An antibody Fv against a bacterial CBS domain-containing protein

The surface this antibody covered ran across helices, strands and loops of a bacterial CBS domain-containing protein, mixing acidic side chains with small hydrophobic patches. Every structure and binding outcome here was predicted by computer, and none was measured.

The target: MQIREILTLKSDEIYSIAPTDRVESAVARMVELGVGSLVVLKAGEMVGLLTERDVVHGMVEHGCDLKDTEVSAIMVTDPVVANADDSVDYARDVMTKSHIGHLPILDGNKLLAIISFHDVARACLKEANFENSLLKRYIKHWPE

The starting binder: VH: QVQLLESGAVLARPGTSVKISCKASGFVSTNGMEHWVKQRPGQGLEWIGGNRARYDYTMYDPKFQGRVTITADTSTSTVFMELSSLRSEDTAVYYCARSDNSSLRYWGQGTLVTVSS VL: DIQMTQSPSSLSASVGDRVTITCKASQDVSIGLSWYQQKPEKAPKSLIYYADELDDGVPSRFSGSGSGTDYTLTISSLQPEDFATYYCLQSYFNKYTFGGGTKVEIK

The two are predicted to dock like this:
Amino acid sequence: MQIREILTLKSDEIYSIAPTDRVESAVARMVELGVGSLVVLKAGEMVGLLTERDVVHGMVEHGCDLKDTEVSAIMVTDPVVANADDSVDYARDVMTKSHIGHLPILDGNKLLAIISFHDVARACLKEANFENSLLKRYIKHWPE
Amino acid sequence: QVQLLESGAVLARPGTSVKISCKASGFVSTNGMEHWVKQRPGQGLEWIGGNRARYDYTMYDPKFQGRVTITADTSTSTVFMELSSLRSEDTAVYYCARSDNSSLRYWGQGTLVTVSS
Amino acid sequence: DIQMTQSPSSLSASVGDRVTITCKASQDVSIGLSWYQQKPEKAPKSLIYYADELDDGVPSRFSGSGSGTDYTLTISSLQPEDFATYYCLQSYFNKYTFGGGTKVEIK
Repeated sequence: MQIREILTLKSDEIYSIAPTDRVESAVARMVELGVGSLVVLKAGEMVGLLTERDVVHGMVEHGCDLKDTEVSAIMVTDPVVANADDSVDYARDVMTKSHIGHLPILDGNKLLAIISFHDVARACLKEANFENSLLKRYIKHWPE
Repeated sequence: QVQLLESGAVLARPGTSVKISCKASGFVSTNGMEHWVKQRPGQGLEWIGGNRARYDYTMYDPKFQGRVTITADTSTSTVFMELSSLRSEDTAVYYCARSDNSSLRYWGQGTLVTVSS
Repeated sequence: DIQMTQSPSSLSASVGDRVTITCKASQDVSIGLSWYQQKPEKAPKSLIYYADELDDGVPSRFSGSGSGTDYTLTISSLQPEDFATYYCLQSYFNKYTFGGGTKVEIK
């Protein structure tokens, strides 16, 4: 199964924030949109990724209220990415090994989507359940 | 005041290994990536690899894959680079650097590694 | 792999000259391009990030421009302290490649 197949079942919406925006605004936007990450865009180009995890680290490093802290101060620049043609297994392995909750997906040089570990886990579970149901049908029809 | 301080110059024999260090101080954020850059005498800059300790993520330029190991000790804010199976062409200055805004904004002073028989 | 072609490899100029250095990428690197200055026996110094943003403390005579595959560093009026080697670096999505460098020498 390729990552592209996961994307056909998701919204095309990519939620974003600017690097010069305040972290306070980014947090409010995450809550309003119900998302755990925002792509950081500068002039339409991805320059980073801001996750809830990064906000928590920022609170320790810059103070719990994050007052006057810009997104660029806590965002992850050069985030790990994958290609839409990469396998779901590759995404699972990269995300678990590196403790990554959100993975930007490219098609060539263009940002196509952001997937969560939940999206990857759901796809892996669905594939495993399908394989299990095939095995159950094989056993049920086993010749005596 | 932010600073990257590298370990001292090393003289090594061919076929051995060297491990050099880079200690960071004065940095507020831990979301940056630590990089290693090679420069042979009279030559240009060459990216070796990098480590992002917050995410336990290490990457290498393919030319160095298999001979270089980059590790980090977050408790001491120190990154290490180990280069194995040394050759004469490994004689170079090795810089550590820390990225900010996709730029290698902070640089160590450089570590000279000399490989000679 | 992304290839970076930096030109010229060297140039001679006088104080007050306008100097232009070019980097060309083998593919679109978005705005993930930065510029560095290195003087002999010194560590490199960051000049420009995101293709056109001046780093802190960099004189306004330095400027960056470009997009996609073609990028330019310009020194509007060369000063004695600007004789150095200049490098570009692309850092598009975890791919890091330096250009070959441009040595700027006194004429």

Numbering runs sequentially along each chain, without an antibody scheme. Binder residues carry VH or VL, and the rest are the target's.

1. The first swap was VH Ser102Arg, in CDR-H3, where serine only grazed Val47, Thr77 and Asp78. The change increased the binder's predicted affinity and became the running best. Arginine lay against Asp78, and its reach and positive charge probably suited that acidic loop. VL contacts also shifted, toward Gly108 and Asn109.

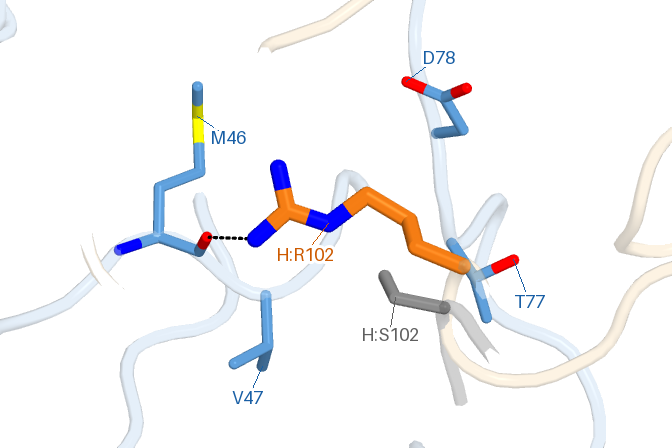
VH Ser102Arg near Met46, Val47, Thr77 and Asp78, with the old side chain gray, the new one orange and target residues blue. Only one of the repeated predictions is pictured each time, with dashes for its possible hydrogen bonds; the text counts only contacts that most of the models share.

2. Next came VH Met33Arg, in CDR-H1, where methionine brushed Asp78. As a result, a great deal of predicted affinity was lost. No reliable pose emerged, so contacts could not explain why, but a nearby acid was evidently not enough to make arginine welcome.

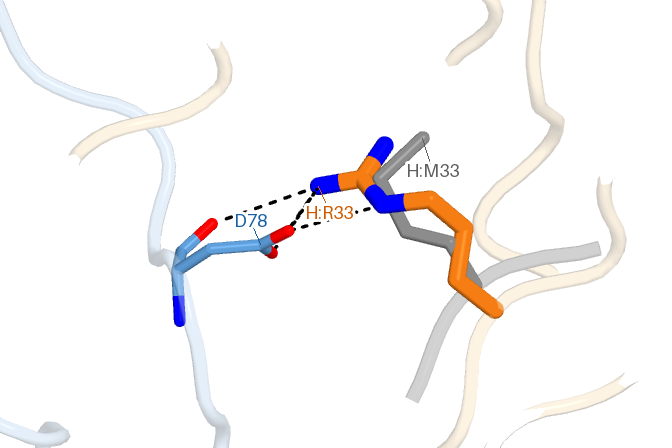
VH Met33Arg beside Asp78.

3. This variant paired VH Asn101Tyr with VL Glu53Pro. The asparagine had skimmed Thr77, and the glutamate had formed a salt bridge with Lys42. Once both were made, the modelled interaction was badly undermined, with no dependable pose. Proline could not keep the bridge and tyrosine added bulk, so either might have been responsible.

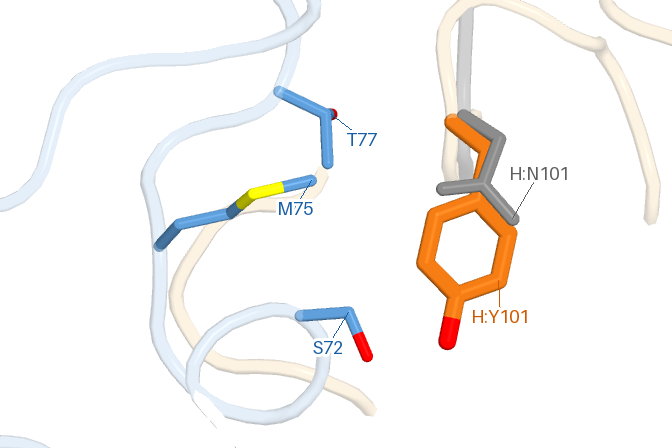
VH Asn101Tyr overlaid on the earlier pose, near Ser72, Met75 and Thr77.

4. VL Asn94Arg, in CDR-L3, replaced a residue that hydrogen-bonded with Asp78 and the backbone of Pro79 and Val81. It rendered the binder less potent in the prediction. The binder sat differently and arginine found no steady partner, suggesting that those bonds had helped position this design.

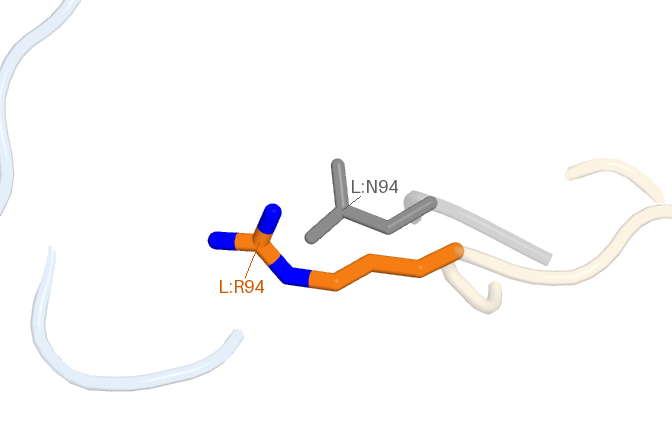
VL Asn94Arg, with the old binder overlaid on the new pose and no target residue close enough to draw.

5. VH Thr30Val, in CDR-H1, replaced a threonine hydrogen-bonded to Glu61. The computed verdict was a major setback. Valine merely rested against Glu61, and VH Arg54 lost a bond to the Ile74 backbone. Since valine is about threonine's size, the missing hydroxyl was the likely cause.

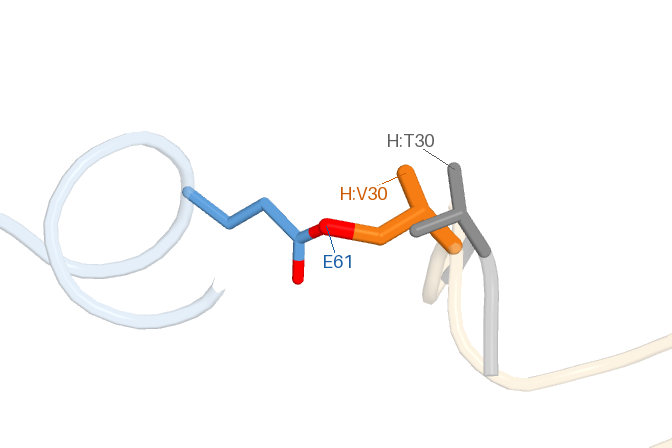
VH Thr30Val beside Glu61.

6. The next variant combined VH Val28Thr and VH Tyr57Asn. The valine had no steady contact, while the tyrosine, in CDR-H2, lay against Val80 and Ser98. Together the swaps increased predicted affinity, and both entered the running best. Threonine lightly touched Glu61 and His62, and asparagine kept the Val80 contact. Smaller or more polar residues may have fitted better, though this variant could not divide the credit.

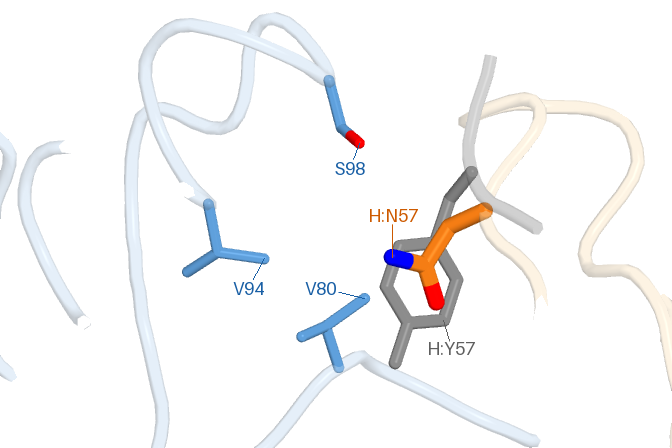
VH Tyr57Asn with Val80, Val94 and Ser98.

7. VH Ser99Arg came with VL Phe93Asp. The serine had no lasting target contact, and the phenylalanine packed against Gly108 and Asn109. With these swaps, much of the expected affinity was lost, and no credible pose remained. Crowding in CDR-H3 or trading a ring for a charge near an acidic surface could each have done it.

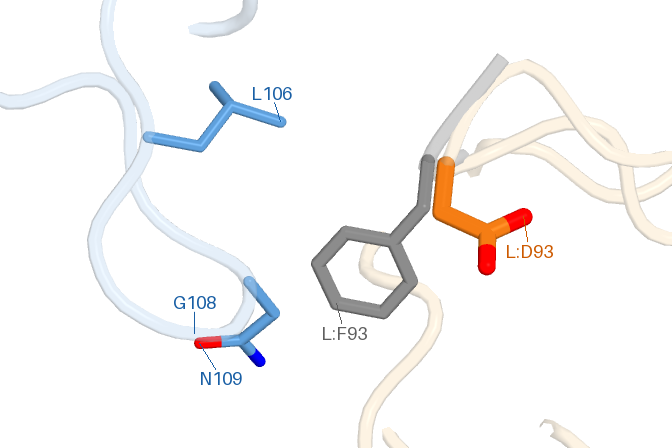
VL Phe93Asp overlaid on the earlier pose, near Leu106, Gly108 and Asn109.

8. In CDR-L1, VL Ser30His replaced a serine hydrogen-bonded to Glu45. Once it was made, the predicted interaction was preserved at about the same strength, and the running best stood. Histidine kept the bond, packed against Glu45 and Asn109, and bonded to the Asn109 backbone, while VH Arg54 lost a bond to Arg53. Extra contacts brought no clear gain, perhaps because serine already did what was needed.

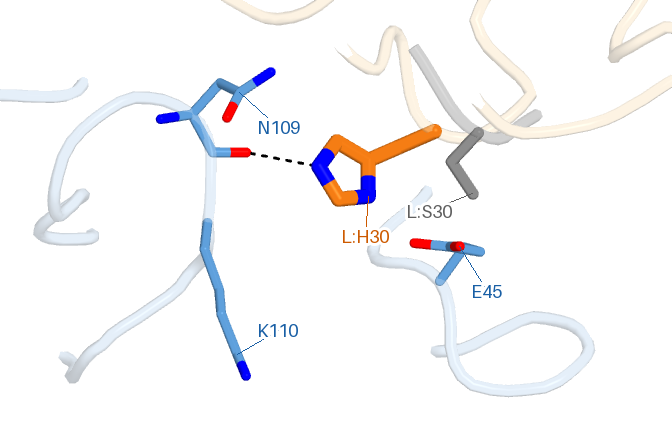
VL Ser30His with Glu45, Asn109 and Lys110.

9. VH Arg52Lys, in CDR-H2, changed a residue that bonded to the Asp78 backbone and leaned on Val80. It left the binder less potent in the model. Lysine kept the bond but packed against Asp78 instead of Val80. Charge alone seemed insufficient, and arginine's longer, flat-ended side chain probably spanned the loop better.

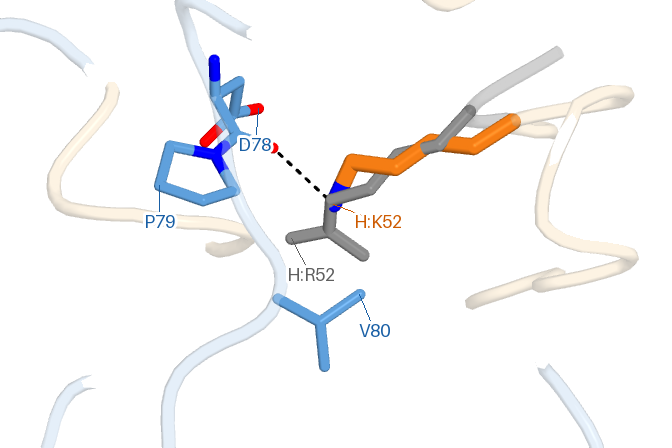
VH Arg52Lys with Asp78, Pro79 and Val80.

10. VH Ser99Asp returned to the CDR-H3 serine that had no steady target contact. In sum, it was a severe predicted setback, with no trustworthy pose. Repulsion from Asp78 was possible, but the variant carrying arginine here had also fared badly, albeit with a second swap. A need for something small and neutral would fit both.

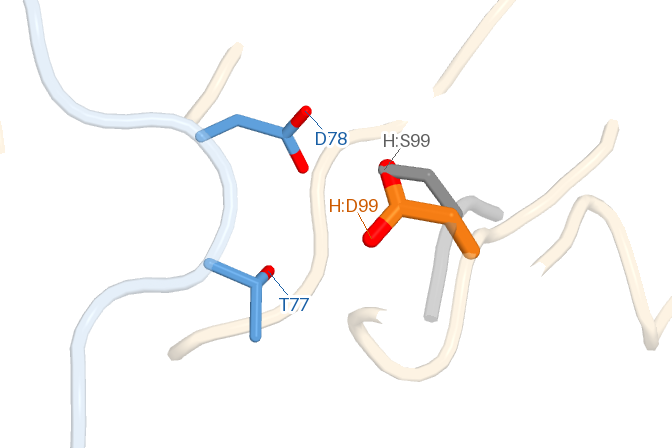
VH Ser99Asp overlaid on the earlier pose, near Thr77 and Asp78.

11. VH Arg54Ile, in CDR-H2, replaced an arginine that formed salt bridges with Asp54 and Glu61, packed against His57 and bonded to Arg53. The change decreased computed affinity. Isoleucine kept only the His57 contact, and VH Ser29 lost its bond to Glu61. New packing elsewhere apparently could not replace charge pairing with this helix.

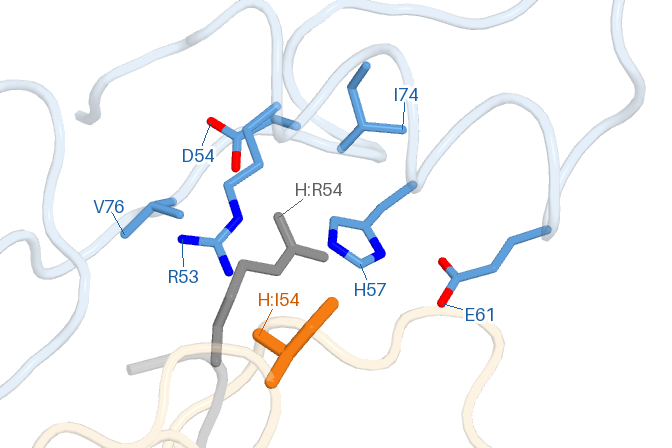
VH Arg54Ile with Arg53, Asp54, His57, Glu61, Ile74 and Val76.

12. VH Thr30Ser was paired with VH Arg52His. The threonine had hydrogen-bonded to Glu61, and the arginine had engaged the Asp78 backbone and Val80. As a result of the pair, some predicted affinity was lost. Serine retained the Glu61 bonds, whereas histidine hardly reached Val76 and Asp78. That pointed toward VH position 52, as lysine had, without isolating it.

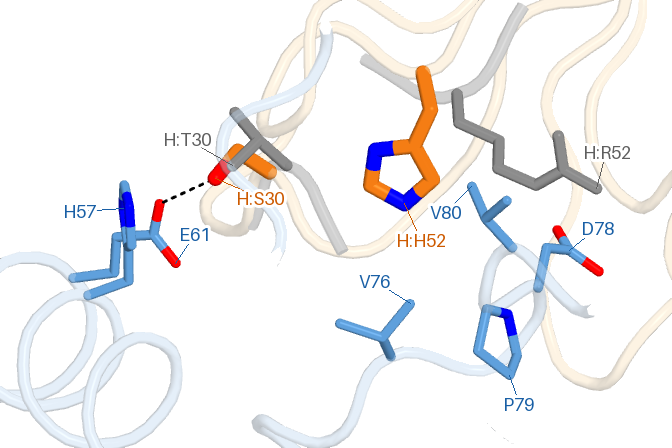
VH Arg52His and VH Thr30Ser with His57, Glu61 and the loop from Val76 to Val80.

13. VL Tyr92Asn came with VL Asn94Arg, both in CDR-L3. The tyrosine had packed against Asn109 and bonded to its backbone, and the asparagine had bonded to the Pro79 backbone. Once both were made, the modelled interaction was strengthened, giving a new running best. VL Asn92 had no steady contact, and VL Arg94 lay against Val81. The contacts did not explain the gain. This arginine had hurt on its own earlier, so its effect probably depended on the neighboring swap or the intervening VH changes.

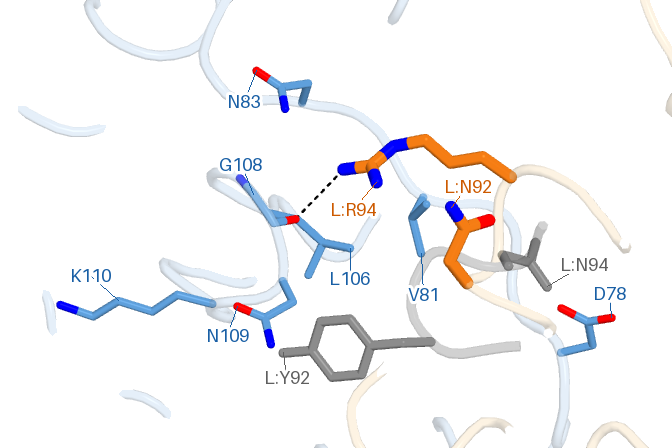
VL Tyr92Asn and VL Asn94Arg with nearby residues including Asp78, Val81 and Asn109.

14. VH Asn57Tyr restored the original residue where asparagine now touched Val80 and hydrogen-bonded to Ser98. It made the binder less potent by prediction. Tyrosine packed against Val80 and Val94 without the Ser98 bond. VH Tyr55 gained contacts, but VH Arg52 lost its Asp78 salt bridge and its Val80 packing. The ring may have displaced that arginine, and this reversal supported asparagine in its own right.

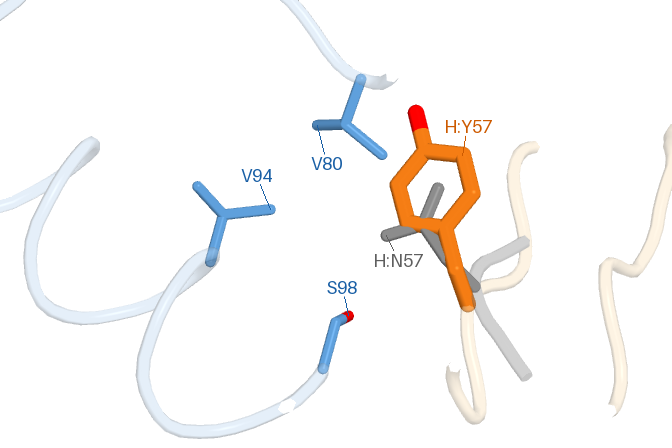
VH Asn57Tyr with Val80, Val94 and Ser98.

The best design overall was variant 13, carrying VH Val28Thr, VH Tyr57Asn, VH Ser102Arg, VL Tyr92Asn and VL Asn94Arg. It was predicted to bind far better than the start, with a confidently modelled interface.

Its sequence: VH: QVQLLESGAVLARPGTSVKISCKASGFTSTNGMEHWVKQRPGQGLEWIGGNRARYDNTMYDPKFQGRVTITADTSTSTVFMELSSLRSEDTAVYYCARSDNRSLRYWGQGTLVTVSS VL: DIQMTQSPSSLSASVGDRVTITCKASQDVSIGLSWYQQKPEKAPKSLIYYADELDDGVPSRFSGSGSGTDYTLTISSLQPEDFATYYCLQSNFRKYTFGGGTKVEIK

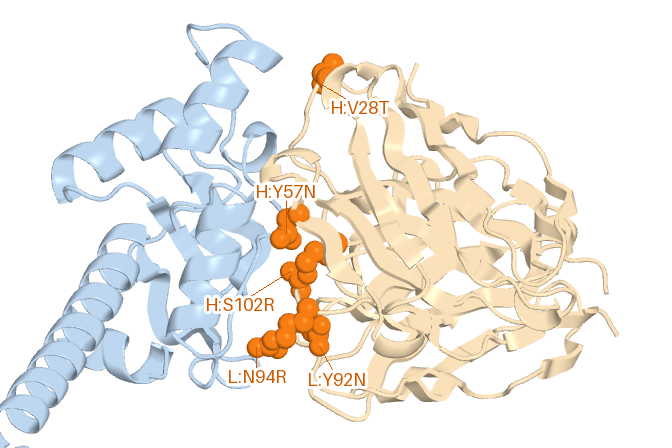
The whole final complex, with the target pale blue, the binder pale orange and side chains that differ from the start as orange spheres.

The predictions favored a binder that held two acidic sites. At the helix bearing Asp54 and Glu61, they preferred a hydroxyl at VH position 30 and arginine at VH 54. At the loop from Asp78 to Val81, they preferred arginine at VH 52 and VH 102, with a compact, polar asparagine at VH 57 beside Ser98. VL Arg94 was favored only in the later design, alongside VL Asn92. Serine and histidine served about equally at VL 30, facing Glu45. VL Glu53 and VL Phe93 seemed worth keeping, though neither was changed alone.

The predictions argued against hydrophobic replacements for the partners of Glu61, shorter substitutes for VH Arg52, tyrosine at VH 57, arginine at VH 33 and charge at VH 99. Positive charge appeared to help this binder only where the side chain could fit and reach its partner.